Substitutions in a minibinder against peptide deformylase

The target is peptide deformylase, with the sequence: MAYREIRKDGDDVLRKKSRPVDVIDNKIFTLLDDMADTMYKADGVGLAAPQVGILKRVVVIDVGNGLFEMINPVILEQSGQQDGIEGCLSIPGTSGDVVRPMHVKAKYTDRNGETVIIEAEELFARAICHELDHLDGILYKDKAHKMYTPKEIEEMQK

The starting binder has the sequence: DEEEEILRAWLRAKVKEALAEGFTSQELLRLFYSFGEKQVSKGFDPRTIRKVVFEFMTLYLKF

Predicted structure:
């Protein structure tokens, strides 16, 4: 177990495309463990490997439905729309309104090398889209139709 | 509209109390899901409940 530094907006690593994982080995297991620990310590519900400086297609997500460890994830199908607020561990102090699919069908490989297909909706679908964007160097602010200042966020939370 | 405002007021109060107690995002998520289930059992419109709960979830979480 080790916490990793979360890279912040402005760091070039967040804009690079991550490469597929070819071999699932002890390095990948350690990365998955460290990413989950880092996500929970930072009180996030998702984290992508480029956010910890590793350009591999690996994400972890827990929106209250248990920890999902996704290797080489892809979206197979998406439908519907939802408009809602996103914040990102790599862009502290701001949030923005982002339109995402309401439903997502995703495929990934788990740590045991097995193919998993899931269907997600609402919050989980949003998290999947957010994390997979990181793998392509895309930040939520690129897709936001409105950004909020810290003061505006504070007012919405009152 | 009126149902929505009632749900918002109740949920805001619960979240404020939870944050004062130092709830993590995972603890807040359990609160949000439990709140939603309870309001369905009280006869509130499930679509309105999901809308209100979703708004609060996304406001307090980091993806």
């Amino acid at each position: 177990m080790a916490y990793r530094e979360i890279r912040k907006d402005g760091d070039d690593v967040l804009r690079k495309k991550s490469r597929p994982v070819d071999v699932i080995d002890n390095k990948i297991f350690t990365l998955l463990d460290d990413m989950a620990d880092t996500m929970y310590k930072a009180d996030g519900v998702g984290l992508a490997a480029p956010q910890v400086g590793i350009l591999k297609r690996v994400v972890v997500i827990d929106v209250g439905n248990g920890l999902f460890e996704m290797i080489n994830p892809v979206i197979l199908e998406q439908s519907g729309q939802q408009d809602g607020i996103e914040g990102c561990l790599s862009i502290p102090g701001t949030s923005g309104d982002v339109v995402r699919p309401m439903h997502v069908k995703a495929k990934y490989t788990d740590r045991n090398g097995e193919t998993v297909i899931i269907e997600a909706e609402e919050l989980f679908a949003r998290a999947i889209c957010h994390e997979l964007d990181h793998l392509d160097g895309i930040l939520y602010k690129d897709k936001a139709h409105k950004m909020y200042t810290p003061k505006e966020i504070e007012e919405m939370q009152k | 509209d009126e149902e929505e405002e009632i749900l918002r007021a109740w949920l805001r109060a619960k979240v404020k109390e939870a944050l004062a107690e130092g709830f993590t995002s995972q603890e807040l998520l359990r609160l949000f899901y439990s709140f939603g289930e309870k309001q369905v059992s009280k006869g509130f419109d499930p679509r309105t409940i999901r809308k209100v709960v979703f708004e609060f979830m996304t406001l307090y979480l980091k993806f």

All structures and effects on binding described here are computed predictions, and none has been measured in an experiment.

Design 1. The substitution is S25N, in the binder's second helix, where serine rests against target D43 and hydrogen bonds to its backbone and side chain. Applied to the starting binder, S25N yields a predicted looser binder of the target. N25 keeps the backbone interactions but loses the side-chain hydrogen bond to D43. The larger amide may fit poorly so close to this target loop, and the starting binder is kept.

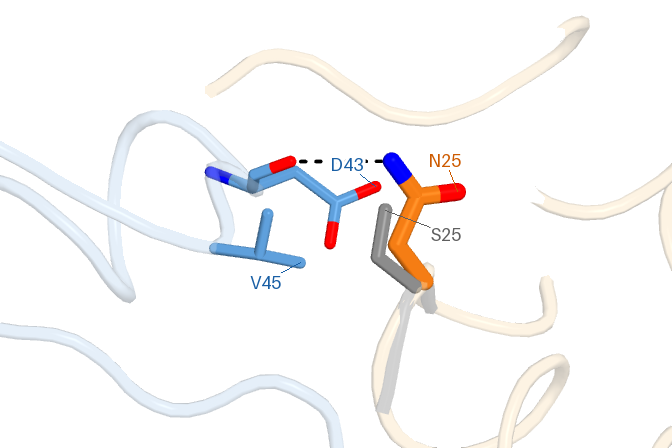
S25N beside target D43 and V45, with the old side chain in gray, the new one in orange and target residues in blue. The close-ups each come from a single predicted structure, whose polar contacts are dashed; the text goes by what most predictions agree on, which may be fewer bonds.

Design 2. M57V+F63Y changes the third helix and the last residue of the binder. M57 touches target L123, while F63 sits in a pocket formed by target V45, E86, L123, R126, A127 and H130. Model output for M57V+F63Y: impaired binding to the target. V57 still reaches L123, and Y63 keeps the pocket contacts except for L123. The added hydroxyl may suit the pocket poorly, but its effect cannot be separated from the shortening at 57. Neither is kept.

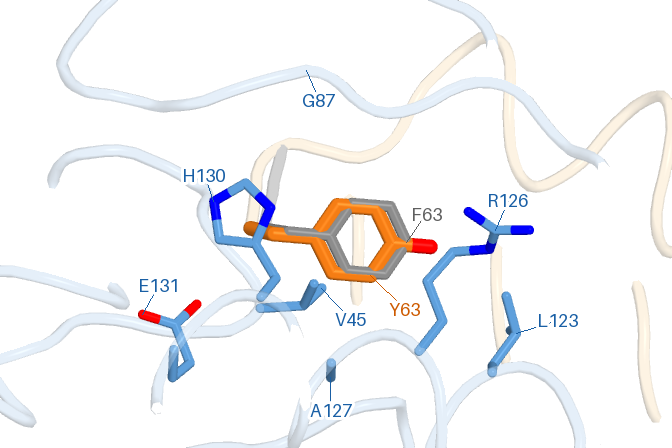
F63Y among target V45, G87, L123, R126, A127 and H130.

Design 3. Y60F removes the hydroxyl from a third-helix tyrosine that lies against target Q157 and hydrogen bonds to its backbone. Variant Y60F gives predicted affinity parity with the starting binder, which stays in place. F60 loses the hydrogen bond but remains against Q157, and binder Y33 gains contact with target G64. The hydroxyl appears dispensable, perhaps because water can satisfy the same backbone group.

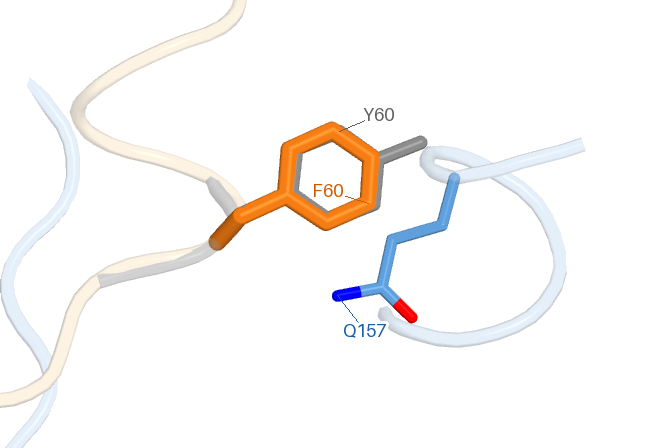
Y60F next to target Q157.

Design 4. S25A+L29V shortens two residues in the second helix: S25, bonded to target D43, and L29, which lies on target V63 and G64. The pair yields a binder predicted to be equivalent to the best design so far, and is not carried forward. A25 keeps its backbone hydrogen bond to D43, and V29 touches target V63 and L123. Binder Q26 gains contacts with target G44, D62 and G64, while binder Y33 loses its hydrogen bond, so gains and losses may balance.

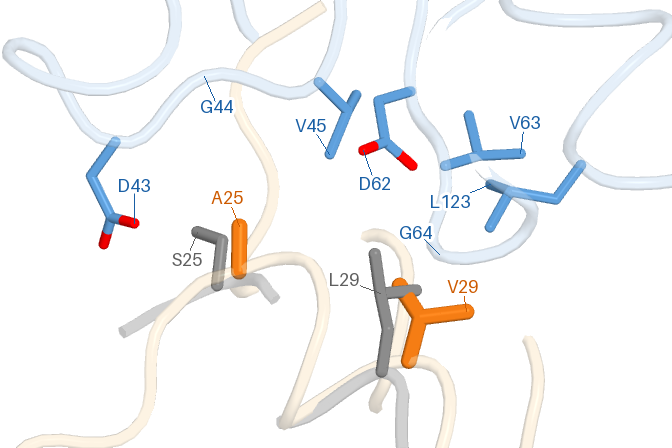
L29V and S25A with target D43, G44, D62, V63, G64 and L123.

Design 5. S25R+T58I replaces the serine at target D43 and a third-helix threonine that touches target I85. Variant S25R+T58I gives a predicted affinity loss and is set aside. R25 forms a salt bridge with D43 in place of serine's side-chain hydrogen bonds, and I58 touches target G84 as well as I85. Binder L59 shifts its packing from target Q157 to I85. The charge pair may not repay the cost of accommodating arginine, though either substitution could be responsible.

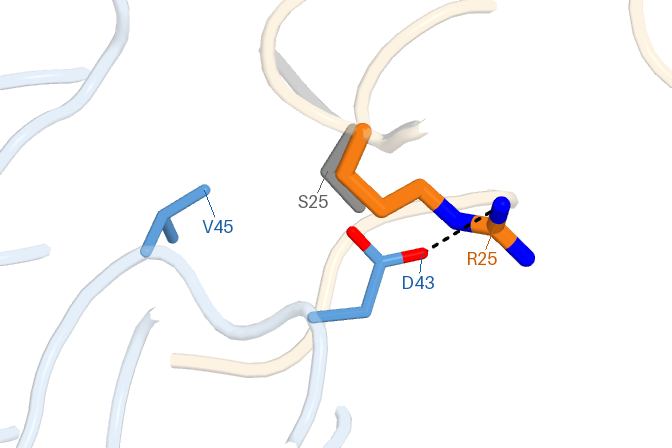
S25R near target D43 and V45.

Design 6. Y33I+F54Y alters the second and third helices. Y33 hydrogen bonds to the backbone of target V63, while F54 only grazes the target around Q82, L123 and R126. Model output for Y33I+F54Y: essentially unaltered binding, so the starting binder stays. I33 has no stable target contact, whereas Y54 hydrogen bonds to Q82 and R126 and lies against target E122 and L123. A gain at 54 plausibly offsets a loss at 33.

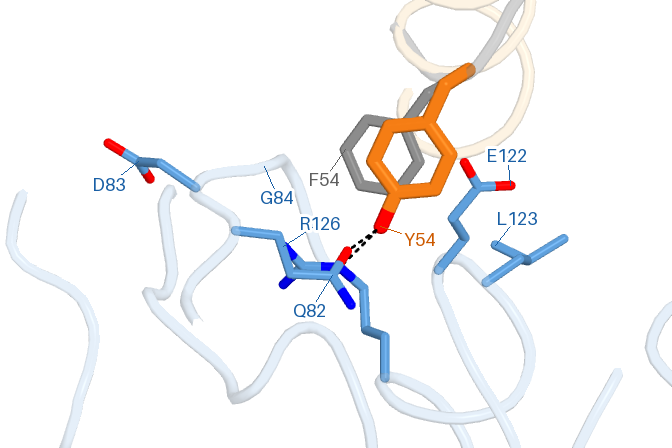
F54Y facing target Q82, E122, L123 and R126.

Design 7. L29K+K62Q changes the leucine on target V63 and G64, along with a tail lysine that touches target G87 and L89 and pairs backbone to backbone with target V45. Together they yield a far looser binder in the prediction and are dropped. K29 forms a salt bridge with target D62 but leaves target V63, and Q62 adds hydrogen bonds to target D43 and C88. Meanwhile, binder S25 and Q26 lose hydrogen bonds to D43 and D62. A charge at the nonpolar site may displace the second helix, although K62Q could contribute.

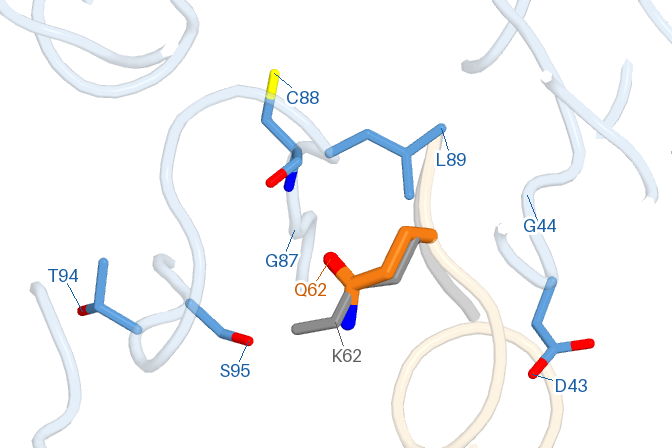
K62Q with target D43, G87, C88 and L89.

Design 8. F54R puts a positive charge in the third helix, where phenylalanine lightly brushes target Q82, D83, G84, L123 and R126. Variant F54R gives predicted affinity parity and is not adopted. R54 lies against target E122 and forms a salt bridge with it. The cost of desolvating and ordering a flexible charged side chain may cancel that attraction.

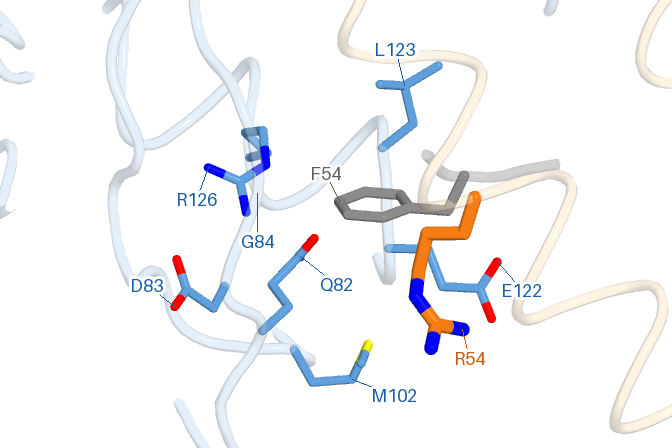
F54R among target Q82, G84, E122, L123 and R126.

Design 9. Y60F+F63V changes the tyrosine on target Q157 and the terminal phenylalanine in the pocket around target V45 and H130. Applied to this binder, the pair yields a predicted tighter binder and becomes the best design so far. F60 stays on Q157. Binder V63 touches target V45, E86, A127 and H130 and keeps the backbone pairing with target G87, but gives up target L123, R126 and the hydrogen bond to H130. Binder L61 also leaves L123. Since Y60F alone is neutral, F63V probably drives the gain. Lost contacts do not explain it, though a compact side chain may seat with less strain.

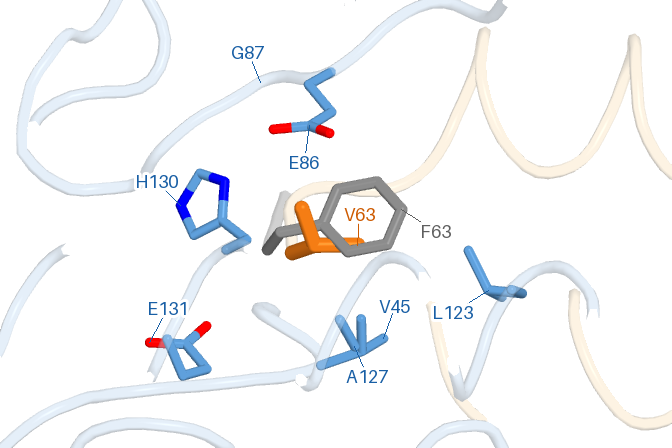
F63V among target V45, E86, G87, A127 and H130.

Design 10. Y33I is made on the binder carrying Y60F+F63V, where Y33 hydrogen bonds to the backbone of target V63 and rests on target G64. Model output for Y33I: impaired binding to the target, so tyrosine stays. I33 makes only glancing contact with G64, and a new contact between binder K16 and target K158 does not compensate. Isoleucine lacks the reach and hydroxyl that this site seems to favor, which supports the idea that F54Y masks a loss in design 6.

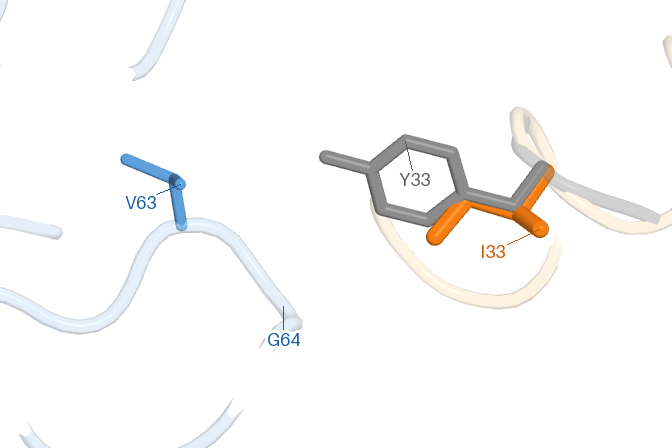
Y33I beside target V63 and G64.

Design 11. S25A, now alone, removes the serine hydroxyl that bonds to target D43. Variant S25A gives predicted affinity parity, and serine is retained. A25 still sits against D43 and holds it through a backbone hydrogen bond. Because the hydroxyl can go at no clear cost, the loss with asparagine in design 1 more likely reflects size or shape than a missing bond.

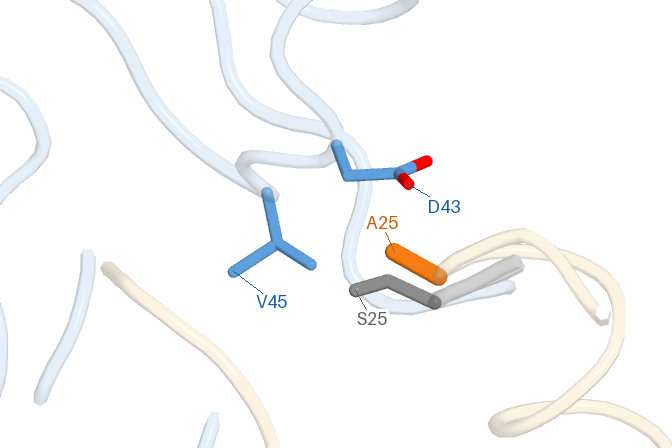
S25A next to target D43 and V45.

Design 12. T24S removes a methyl group in the loop before the binder's second helix, where threonine only skims target D43. The substitution yields a binder computed to be equivalent to the best design so far and is not kept. S24 is just as marginal to the interface, suggesting that the methyl contributes little.

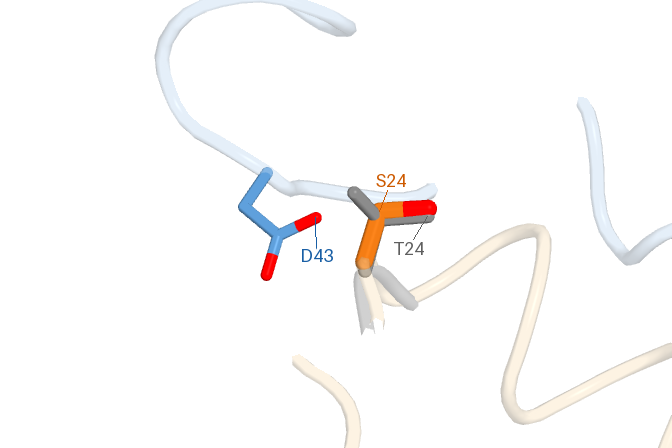
T24S near target D43.

Design 13. L29Q places a polar amide where leucine lies on target V63 and G64. Model output for L29Q: severely impaired binding to the target. The binder can no longer be placed reliably, so there are no new contacts to interpret. This single substitution suggests that L29, which stays, is a hydrophobic anchor. That reading fits the tolerated valine in design 4 and the large loss with the lysine-containing pair in design 7.

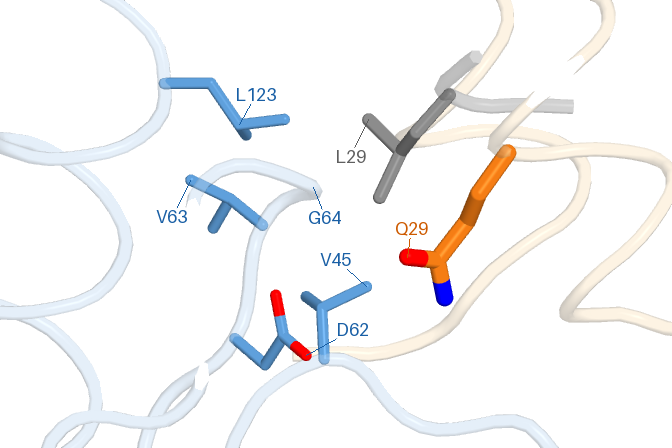
L29Q with target V45, D62, V63, G64 and L123.

Design 14. L29W+V63R enlarges both the leucine on the target's V63 and G64 loop and the binder's terminal valine, which touches target V45, E86, A127 and H130. Variant L29W+V63R gives a large predicted affinity loss and is discarded. The modelled complex is too uncertain for contacts to be assigned. Tryptophan may be too bulky, arginine may be too long and polar for the pocket, or both may apply.

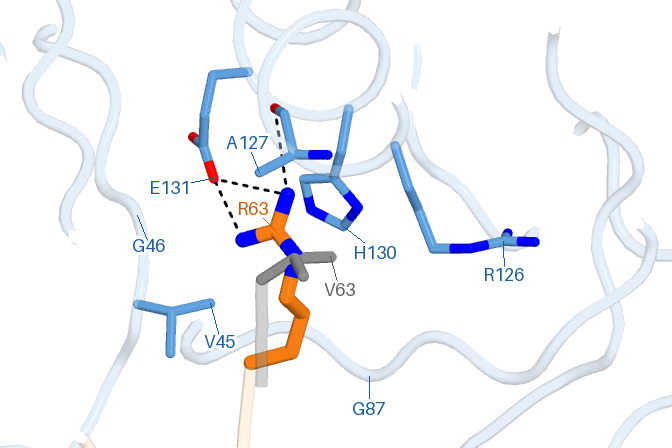
Binder V63R with target V45, G87, A127, H130 and E131.

Design 15. S25H+T58F introduces rings in place of the serine on target D43 and the threonine on target I85. The pair yields a binder predicted to be much looser, and neither is kept. H25 retains the backbone hydrogen bond to D43 without serine's side-chain bonds, and F58 leaves I85 for target G84, L123 and R126. In the binder's tail, K62 loses its packing against target G87, and V63 against target E86. Bulk at either substituted position may shift the tail in its site.

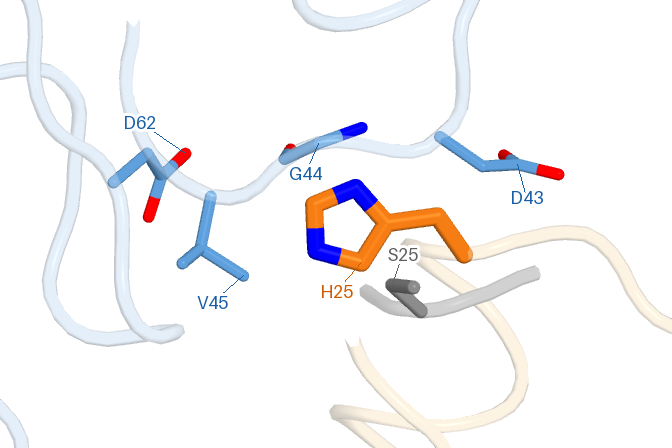
S25H beside target D43, G44, V45 and D62.

Design 16. Y33R+V63F replaces the tyrosine on target V63 and G64 and returns the binder's terminal valine, in the pocket by target H130, to phenylalanine. Model output for Y33R+V63F: impaired binding, so both are dropped. R33 hydrogen bonds to the G64 backbone instead, and F63 regains target L123 and R126. Designs 9 and 10 suggest that either substitution could cost something, and the wider pocket contact again brings no evident benefit.

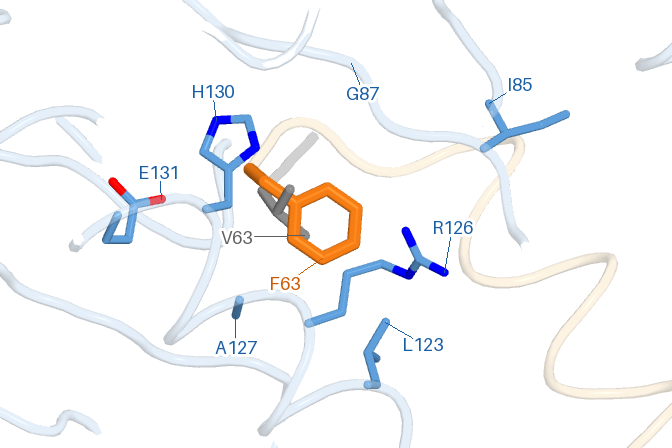
Binder V63F among target G87, L123, R126, A127 and H130.

Design 17. F54L changes a third-helix phenylalanine that, in the best design so far, rests on target Q82 and G84. Variant F54L gives a predicted affinity gain and is carried forward. L54 lies against target E122 and L123 instead. A branched aliphatic side chain probably fits well against L123 and the nonpolar stem of E122, with no polar group to desolvate. Tyrosine reaches the same residues in design 6, where it may also help.

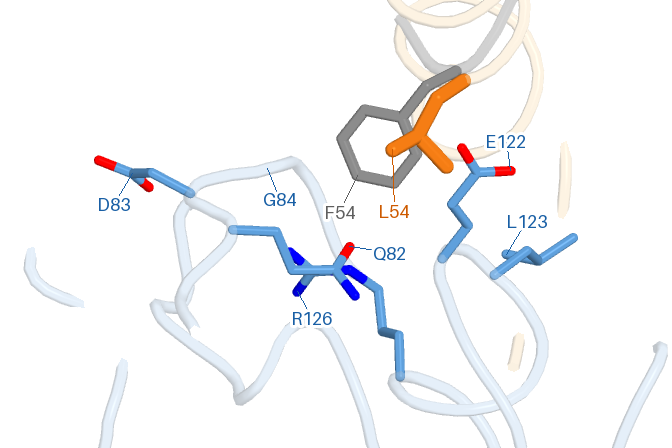
F54L facing target Q82, G84, E122 and L123.

Design 18. E17A+S25A changes a first-helix glutamate with no lasting target contact and the serine bonded to target D43. Applied to the binder that now includes F54L, the pair yields equivalent predicted binding and is not adopted. A17 stays off the interface, A25 keeps its backbone hydrogen bond and packing with D43, and binder R50 gains a salt bridge with target E121. The result is consistent with a small residue being sufficient at 25.

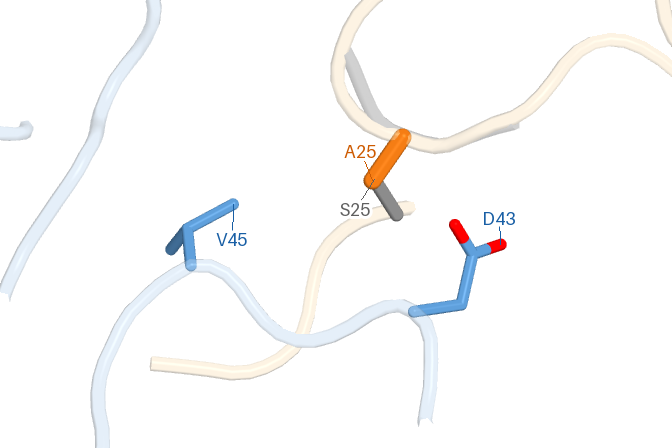
S25A with target D43 and V45.

The best design overall is design 17, which carries F54L+Y60F+F63V. Its interface is modelled with confidence, and it is predicted to bind far better than the starting binder. Its sequence is: DEEEEILRAWLRAKVKEALAEGFTSQELLRLFYSFGEKQVSKGFDPRTIRKVVLEFMTLFLKV

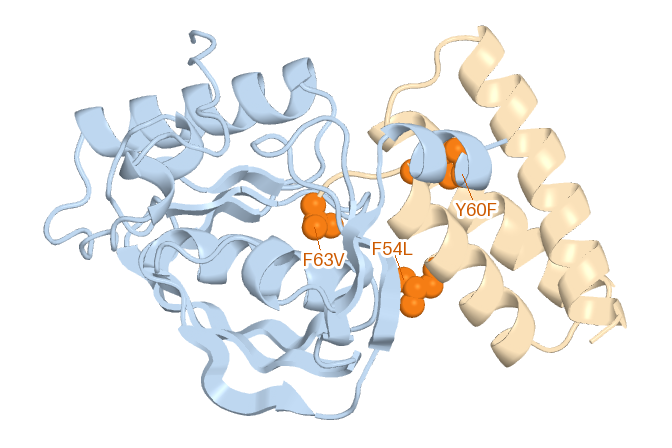
The whole final complex, with the target in pale blue, the binder in pale orange and the side chains of F54L+Y60F+F63V as orange spheres.

The predictions favor a binder whose second helix sits closely against the target loops at D43 and D62 to G64. Binder position 29 shows the clearest requirement, a medium-sized nonpolar side chain such as leucine against target V63. Position 25 is best kept small, as serine or alanine, with its backbone bonded to target D43. Position 33 favors tyrosine, which can reach the target backbone.

In the third helix and tail, the predictions favor leucine at binder position 54, against target E122 and L123, and a compact valine at 63, in the pocket lined by target V45, E86, A127 and H130. The backbones of binder residues 62 and 63 pair with target V45 and G87. Either tyrosine or phenylalanine serves at 60. Binder M57 and T58 remain on target L123 and I85, though their individual preferences are unresolved.

The main thing to avoid is a polar residue at binder position 29, followed by larger residues at 25 and the loss of tyrosine at 33. Bulk at 29, 58 or 63 also appears unfavorable, although that evidence comes from paired substitutions. No design that adds a salt bridge improves predicted binding, and the gains instead accompany modestly sized nonpolar side chains that seem to fit their sites.